# Editing a nanobody against ribosomal protein bS6

The target was small ribosomal subunit protein bS6 from the Microgenomates group.

Target sequence: MINTFPFVMIITMRSYELTLILNAGLDKSSQEKVLTKIKKIIDDSGGKMGKVEEWGKRQLSYPIKKQKEGVYLLLTLELEGKEAKKIEEKLKLEESVLRHLLIRKE

Starting nanobody, numbered sequentially along the chain: QVQLQESGGGLVQAGGSLRLSCVASGRTIKNAEMVWFRQAPGKERKFVAAILGDEIDYAESVKGRFTISRDNAKNTVHLQMNSLKPEDTAVYYCHSFYLPNLDEYWGKGTQVTVSS

Backbone model:
């Protein structure tokens, strides 16, 4: 019986993209603290944080929390599918995160 | 390419309701920030409501009266407008903004007229 392999494969890691829009008033040190917190959230979920692309400060298409600008980051993640919603709920608690969008690749 | 088509506008008495729809073609809205704007005659286009993933935001002037929602299966975003006032009279535009590549698209608009 191959139950051990099918059971392990049922706990499936999937690739995700996480777009973050951060408060544009954060200095570099504060941005690094936010990324460190997010890495801990991902690691604690059994996931893996990969590449971080910094897209920089950009004009928002509409004000969010009275901010007209945001700092855009794109992260690649590997997560269990069931952890995605839990991670989004934790991101909503981060005051420096204006918006997030977590998309499963595939 | 991507095309947005609004519908559901019309003439309604103050206190009434309308439900706007914006159907997208060419690209799934699952990856988009979907936004409603409105423009009254002679005025600047103004933000009404937005939805991105599970995040929803409203202009103060419509909070509590309007509800934005999304139907990914039909590739459609809706704006339920209740307790309409004459000052809600405008052309309502659907806007899609795609992350992370920042592509954006606009619909042609649908007229909403609220009479007293």
């Amino acid at each position: 019986m191959i139950n051990t392999f099918p059971f392990v494969m049922i706990i499936t890691m999937r690739s995700y993209e996480l777009t973050l829009i951060l408060n544009a008033g954060l200095d570099k040190s504060s941005q690094e603290k936010v990324l460190t917190k997010i890495k801990k959230i991902i690691d604690d979920s059994g996931g893996k944080m990969g590449k971080v692309e910094e897209w920089g400060k950009r004009q928002l298409s509409y004000p969010i929390k009275k901010q007209k600008e945001g700092v855009y980051l794109l992260l690649t993640l590997e997560l269990e599918g069931k952890e995605a919603k839990k991670i989004e709920e934790k991101l909503k608690l981060e005051e420096s995160v204006l918006r997030h969008l977590l998309i499963r690749k595939e | 390419q991507v095309q947005l088509q609004e519908s559901g506008g019309g003439l309604v008495q103050a206190g009434g309701s309308l439900r706007l729809s914006c159907v997208a073609s060419g690209r799934t809205i699952k990856n988009a920030e979907m936004v409603w704007f409105r423009q009254a005659p002679g005025k600047e286009r103004k933000f009404v409501a937005a939805i991105l993933g599970d995040e929803i935001d409203y202009a103060e002037s419509v909070k509590g009266r309007f509800t934005i929602s999304r139907d990914n299966a039909k590739n459609t975003v809706h704006l339920q407008m209740n307790s309409l006032k004459p000052e809600d009279t405008a052309v309502y535009y659907c806007h899609s903004f795609y992350l992370p590549n920042l592509d954006e698209y606009w619909g042609k608009g649908t007229q909403v007229t609220v009479s007293s």

All structures and changes in binding described here were computed, and none was measured.

## Mutant 1: D57S

D57S, in CDR2, was predicted to leave binding about the same. The aspartate had packed against Y62 in a target loop and formed a salt bridge with the target's R99. Serine kept only a hydrogen bond to R99, and binder E55 also lost contact with that arginine. A neutral polar group apparently sufficed here, but the starting design remained the parent.

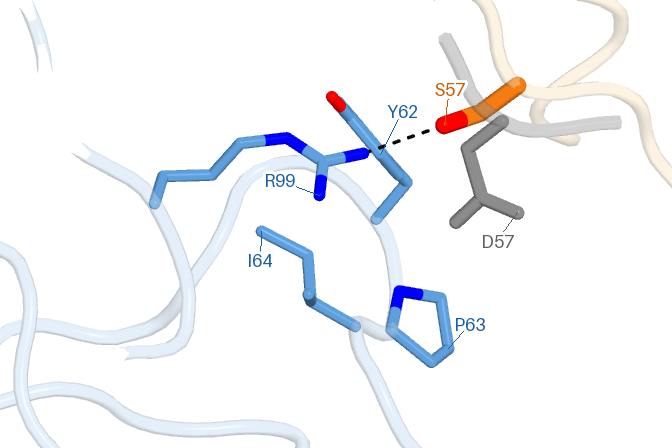
Close-up of D57S near target Y62 and R99, with the old side chain gray, the new one orange and target residues blue. Each close-up shows one of several predicted models, with close polar atoms joined by dashes; the text counts only contacts that most of the models share.

## Mutant 2: A50G+G53A

The CDR2 pair A50G+G53A scored level with the parent and was not kept. A50 had rested against target Y62, while G53 had only grazed target L101. The edits removed a methyl group at one site and added one at the other, but neither new residue could be placed reliably, so their separate effects were unclear.

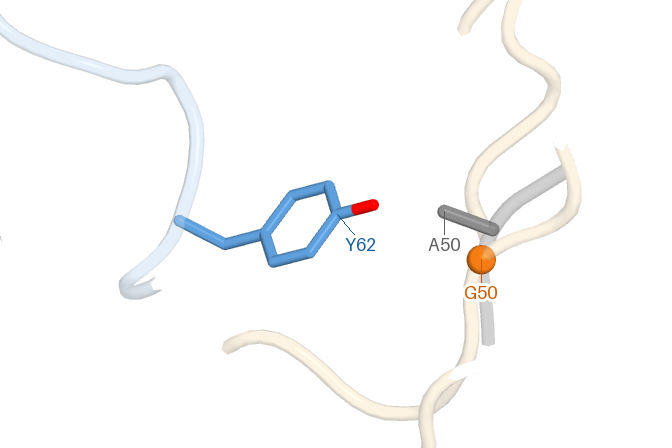
A50G with target Y62.

## Mutant 3: E33Y+P100I

E33Y+P100I was disfavored by the calculation and dropped. In CDR1, E33 had hydrogen-bonded to target Y62 and packed against it. In CDR3, P100 had lain against target W55 and L74. Tyrosine removed a charge and isoleucine removed proline's backbone constraint. Either could have mattered, and the modelled positions were too uncertain to tell.

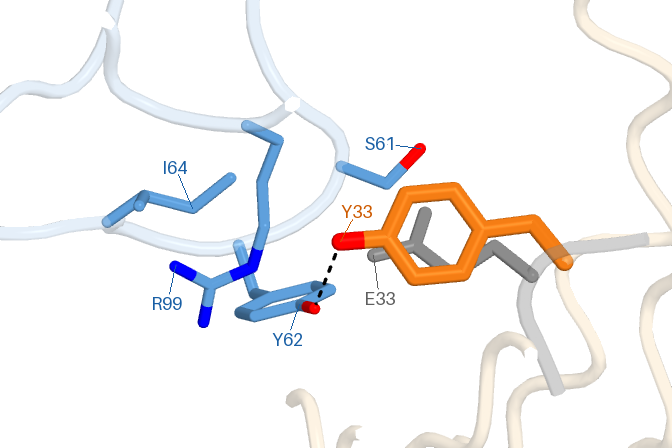
E33Y with target S61, Y62, I64 and R99.

## Mutant 4: L102N

With L102N, in CDR3, predicted binding hardly moved. The leucine had packed against W55, R58 and Y72 on the target's strands. Asparagine retained only R58, adding a hydrogen bond to it, while binder D54 gained a salt bridge with target K85. The polar gains may have offset the lost hydrophobic packing. The parent was retained.

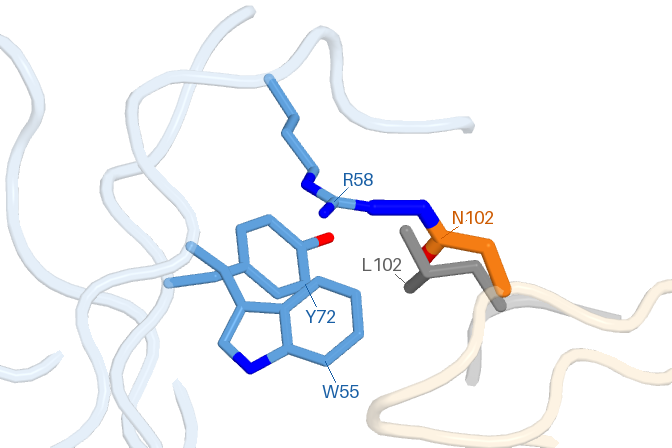
L102N with target W55, R58 and Y72.

## Mutant 5: N101W

N101W was computed to be neutral and was not adopted. This CDR3 asparagine had only brushed target W55. A tryptophan offers a broad surface for aromatic packing, but its placement was uncertain, leaving no evidence that it found a partner.

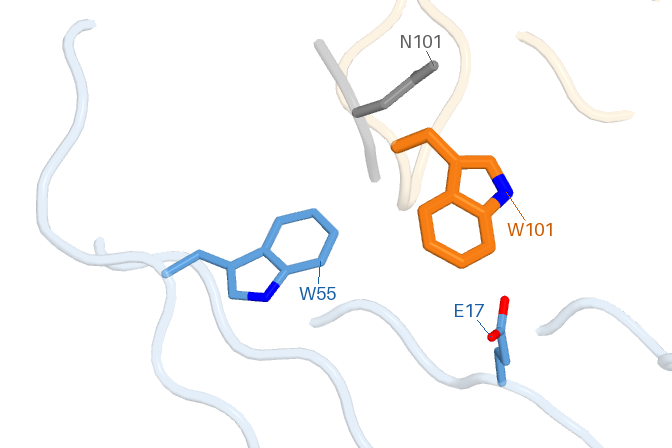
N101W with target E17 and W55.

## Mutant 6: D54E+L99K

D54E+L99K was predicted to impair binding, so the parent stood. D54, in CDR2, had sat near the like-charged target E88, and glutamate preserved that negative charge. L99, in CDR3, had packed against target T19, Y72 and L101. A charged lysine plausibly suited this largely nonpolar patch poorly, although neither new side chain was modelled with confidence and neither edit was tested alone.

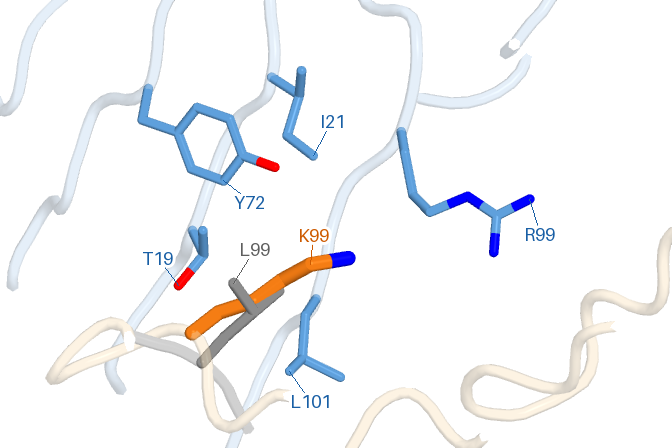
L99K with target T19, I21, Y72 and L101.

## Mutant 7: N31P+P100A

The calculation rated N31P+P100A about equal to the parent, and the pair was set aside. In CDR1, proline packed against target I103 as the asparagine had. In CDR3, alanine traded proline's packing on target W55 and L74 for faint contacts with those residues, E17 and T19. Binder L99 gained packing against target I21. The proline at 100 thus seemed dispensable, at least in this combination.

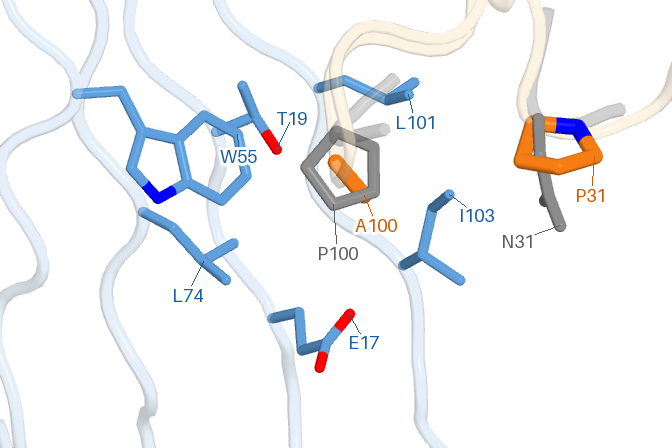
P100A and N31P with target W55, L74, L101 and I103.

## Mutant 8: G53K

G53K, in CDR2, was predicted to improve binding. Glycine had made only glancing contact with target L101. Lysine packed against that leucine, formed a salt bridge with E88 on a target helix and hydrogen-bonded to the backbone of target L102. Binder E55 also shifted its packing from target R99 to K92.

Lysine probably suited the site because its hydrocarbon stem could cover a nonpolar residue while its charged tip reached an acidic one. This mutant became the parent.

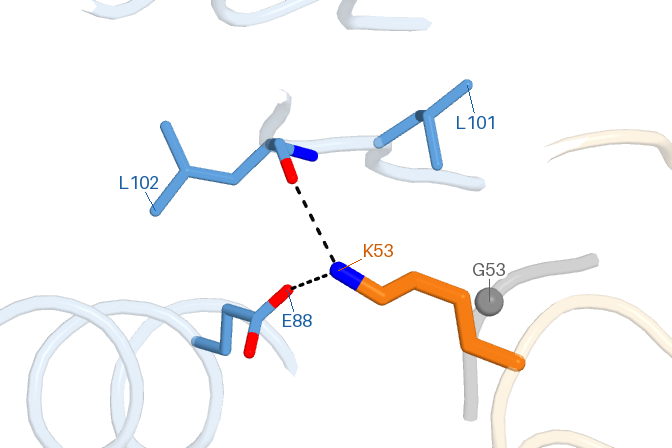
G53K with target E88, L101 and L102.

## Mutant 9: D54S+P100R

D54S+P100R scored above the parent, and both edits were carried forward. In CDR2, D54 had by then formed a salt bridge with target K92, which serine reduced to a light touch. In CDR3, arginine gave up proline's packing on target W55, kept L74, and both packed against E17 and formed a salt bridge with it. Binder F97 gained target Y72, while binder L99 exchanged Y72 for I21.

The new charge pair was an attractive explanation, but removing an acid near target E88 might also have helped, and the two edits were not separated.

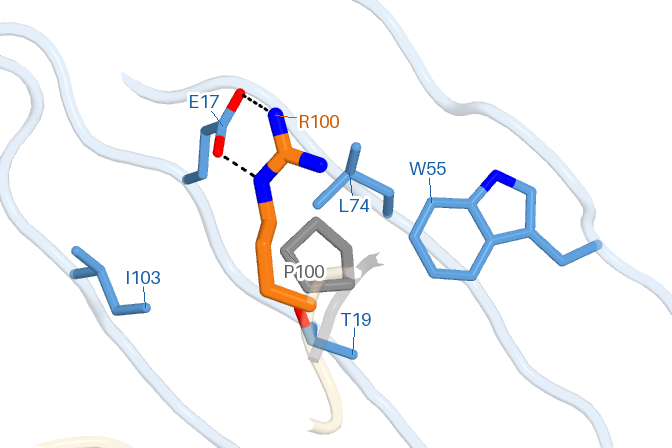
P100R with target E17, W55 and L74.

## Mutant 10: N31Y+L99G

N31Y+L99G was predicted to bind far worse and was discarded. N31, in CDR1, had packed against target L101 and I103, and L99, in CDR3, against target T19, I21 and L101. Neither replacement had a dependable modelled position. Glycine would have stripped away a hydrophobic side chain and loosened the loop, though the bulky tyrosine could have shared the blame.

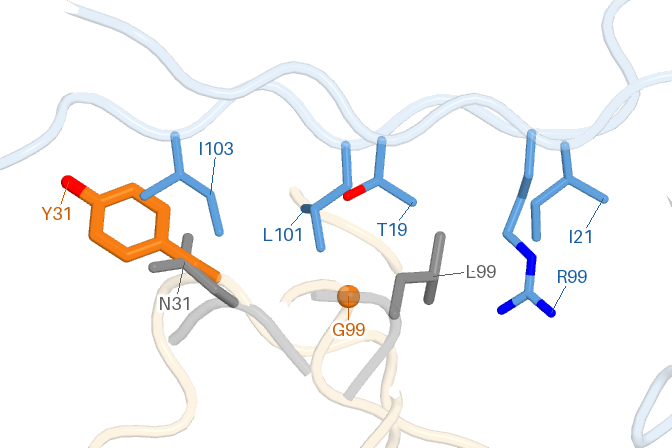
L99G and N31Y with target T19, I21, L101 and I103.

## Mutant 11: L52A

L52A, in CDR2, was strongly disfavored by the calculation and was not kept. The leucine had only skimmed target R99, H100 and L101, and alanine still skimmed R99, so the direct loss looked small.

Larger changes appeared elsewhere. Binder K53 lost its salt bridge with target E88, and binder E55 and R100 lost their packing on target K92 and E17, respectively. A new salt bridge from binder E55 to target R99 and renewed packing of binder L99 on target Y72 did not compensate. L52 may therefore have held its neighbors in position.

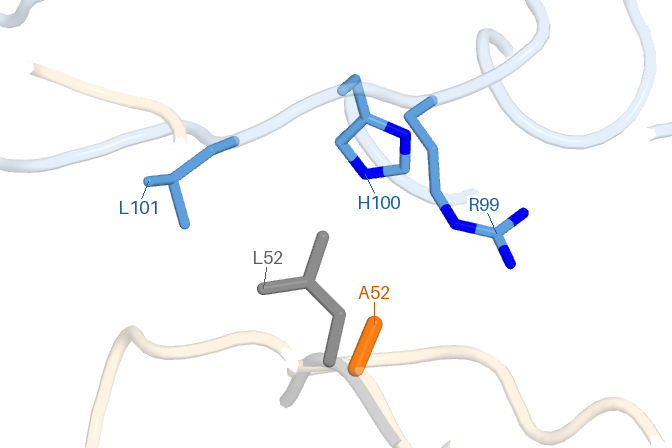
L52A with target R99, H100 and L101.

## Mutant 12: N101S

N101S was computed to be favorable, and this mutant became the parent. Neither the asparagine nor the serine at this CDR3 position made lasting contact with the target, so the contacts did not explain the gain. An effect on loop shape was possible, but since tryptophan had been neutral in an earlier parent, no simple size rule emerged.

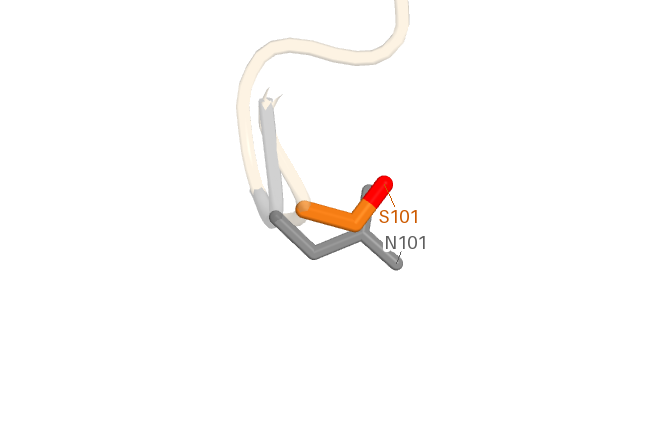
N101S, with no target residue near enough to be drawn.

## Mutant 13: E55L+F97K

E55L+F97K was predicted to bind better and took over as the parent. In CDR2, E55 had only grazed target K92, whereas leucine packed against target K92, R99 and H100. In CDR3, lysine replaced phenylalanine's packing on target Y72 with light contacts to Q59, S61 and Y72.

Nearby contacts also rearranged. Binder E33 left target Y62 and R99 and hydrogen-bonded to S61, while binder D57 gained a hydrogen bond and packing with Y62. The leucine may have helped by covering the nonpolar stems of basic side chains, but neither edit could be credited alone.

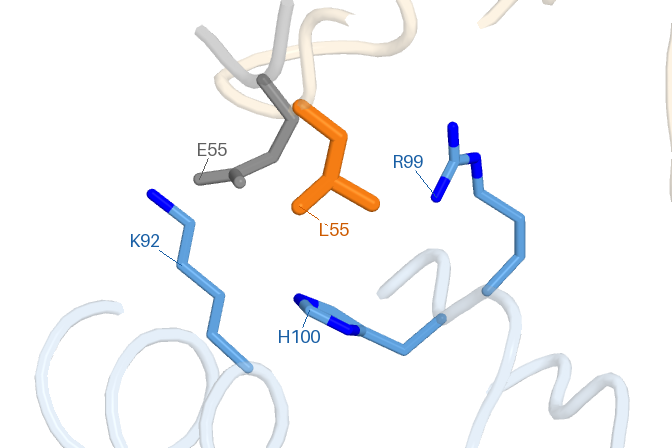
E55L with target K92, R99 and H100.

## Mutant 14: E33S

E33S, in CDR1, scored below the parent and was rejected. The glutamate had hydrogen-bonded to S61 in the target loop, and serine made no persistent contact. Although serine can form hydrogen bonds too, it was probably too short to bridge the gap. The result also fitted the earlier predicted loss with the pair containing E33Y.

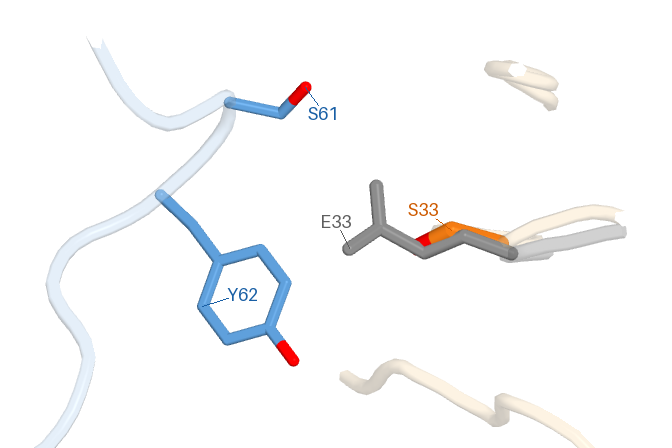
E33S with target S61 and Y62.

## Mutant 15: N31L+D57E

The pair N31L+D57E was computed to be unfavorable, leaving the parent in place. In CDR1, leucine kept the asparagine's packing on target I103 but lost L101. In CDR2, glutamate preserved the salt bridge with target R99 and packed against it, but lost the aspartate's hydrogen bond and packing with Y62. Binder E33 swung from target S61 back to Y62 and R99.

The longer acid may have fitted less well between Y62 and R99. However, serine had been tolerated at 57 in the starting design, and N31L could equally have caused the decline.

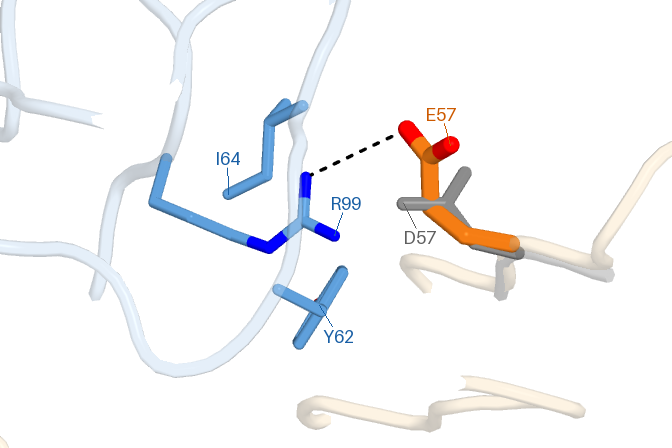
D57E with target Y62 and R99.

## Mutant 16: L102W

L102W made no appreciable difference to predicted binding, and the parent was kept. The CDR3 leucine had packed against target R58, and tryptophan reached Y72 as well. Binder L52 and L99 gained packing on target L101 and T19, respectively. Extra contact thus brought no computed benefit. Together with the neutral L102N, this suggested a position tolerant of both size and polarity.

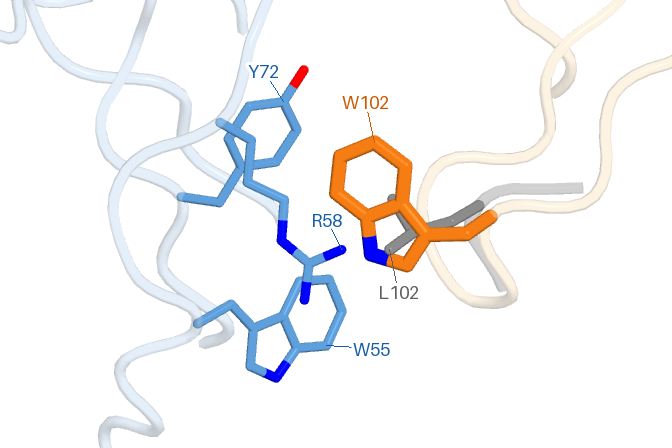
L102W with target W55, R58 and Y72.

## Mutant 17: L99A

L99A, in CDR3, was predicted to impair binding severely and was dropped. The leucine had lightly touched target T19, I21, W55, Y72 and L101, and alanine no longer reached I21 or Y72. Such faint contacts only partly explained so large a loss, but leucine may have filled a shallow hydrophobic hollow or supported the loop. This single edit agreed with the predicted losses for the pairs containing L99K and L99G.

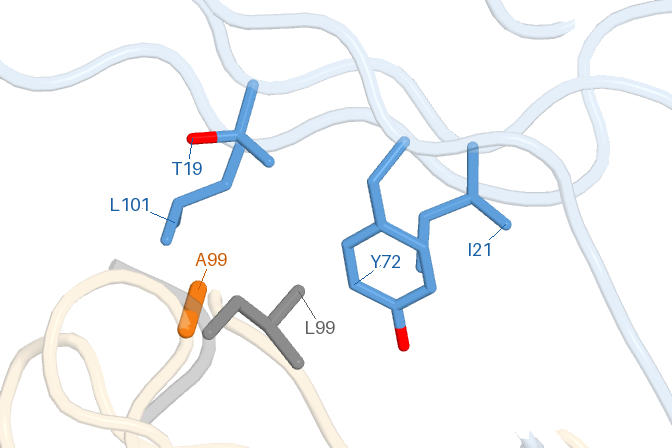
L99A with target T19, I21, Y72 and L101.

## The final design

The best design overall was mutant 13, which carried G53K+D54S+E55L+F97K+P100R+N101S. It was predicted to bind far better than the starting nanobody, with a confidently modelled interface.

Final sequence: QVQLQESGGGLVQAGGSLRLSCVASGRTIKNAEMVWFRQAPGKERKFVAAILKSLIDYAESVKGRFTISRDNAKNTVHLQMNSLKPEDTAVYYCHSKYLRSLDEYWGKGTQVTVSS

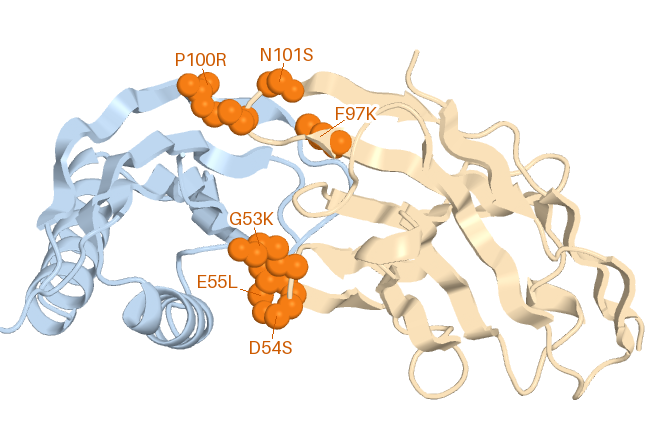
The final complex, with the target pale blue, the binder pale orange and the side chains that differ from the start as orange spheres.

## What the target wants from a binder

Along the target's strands, the predictions favored keeping the binder's leucines at 52 and 99. Their modelled contacts were light, yet shortening either to alanine was very costly. Pairs that put lysine or glycine at 99 also fared badly.

At the target's acidic residues, the predictions favored long, positive side chains. The clearest case was binder K53, which reached target E88 while covering L101. Binder R100 paired with target E17 and packed against W55 and L74, though it was tested only alongside S54, which ultimately hydrogen-bonded to target K92. Binder L55 supplied a hydrophobic surface against target K92, R99 and H100, and was favored together with binder K97.

Around the target loop, binder V35, F47 and A50 packed against Y62. The predictions favored glutamate over serine at binder position 33, where it reached target S61. Binder D57 linked target Y62 and R99, although serine was tolerated early on. Binder N31 lay against target L101 and I103, and pairs placing tyrosine or leucine there scored below their parents.

Serine was favored at binder position 101 for reasons the contacts did not reveal, and position 102 accepted varied chemistry. Tryptophan gained nothing at either. Overall, the predictions favored matching the target's charges with side chains long enough to reach them, and avoiding any trimming of binder L52, L99 or E33.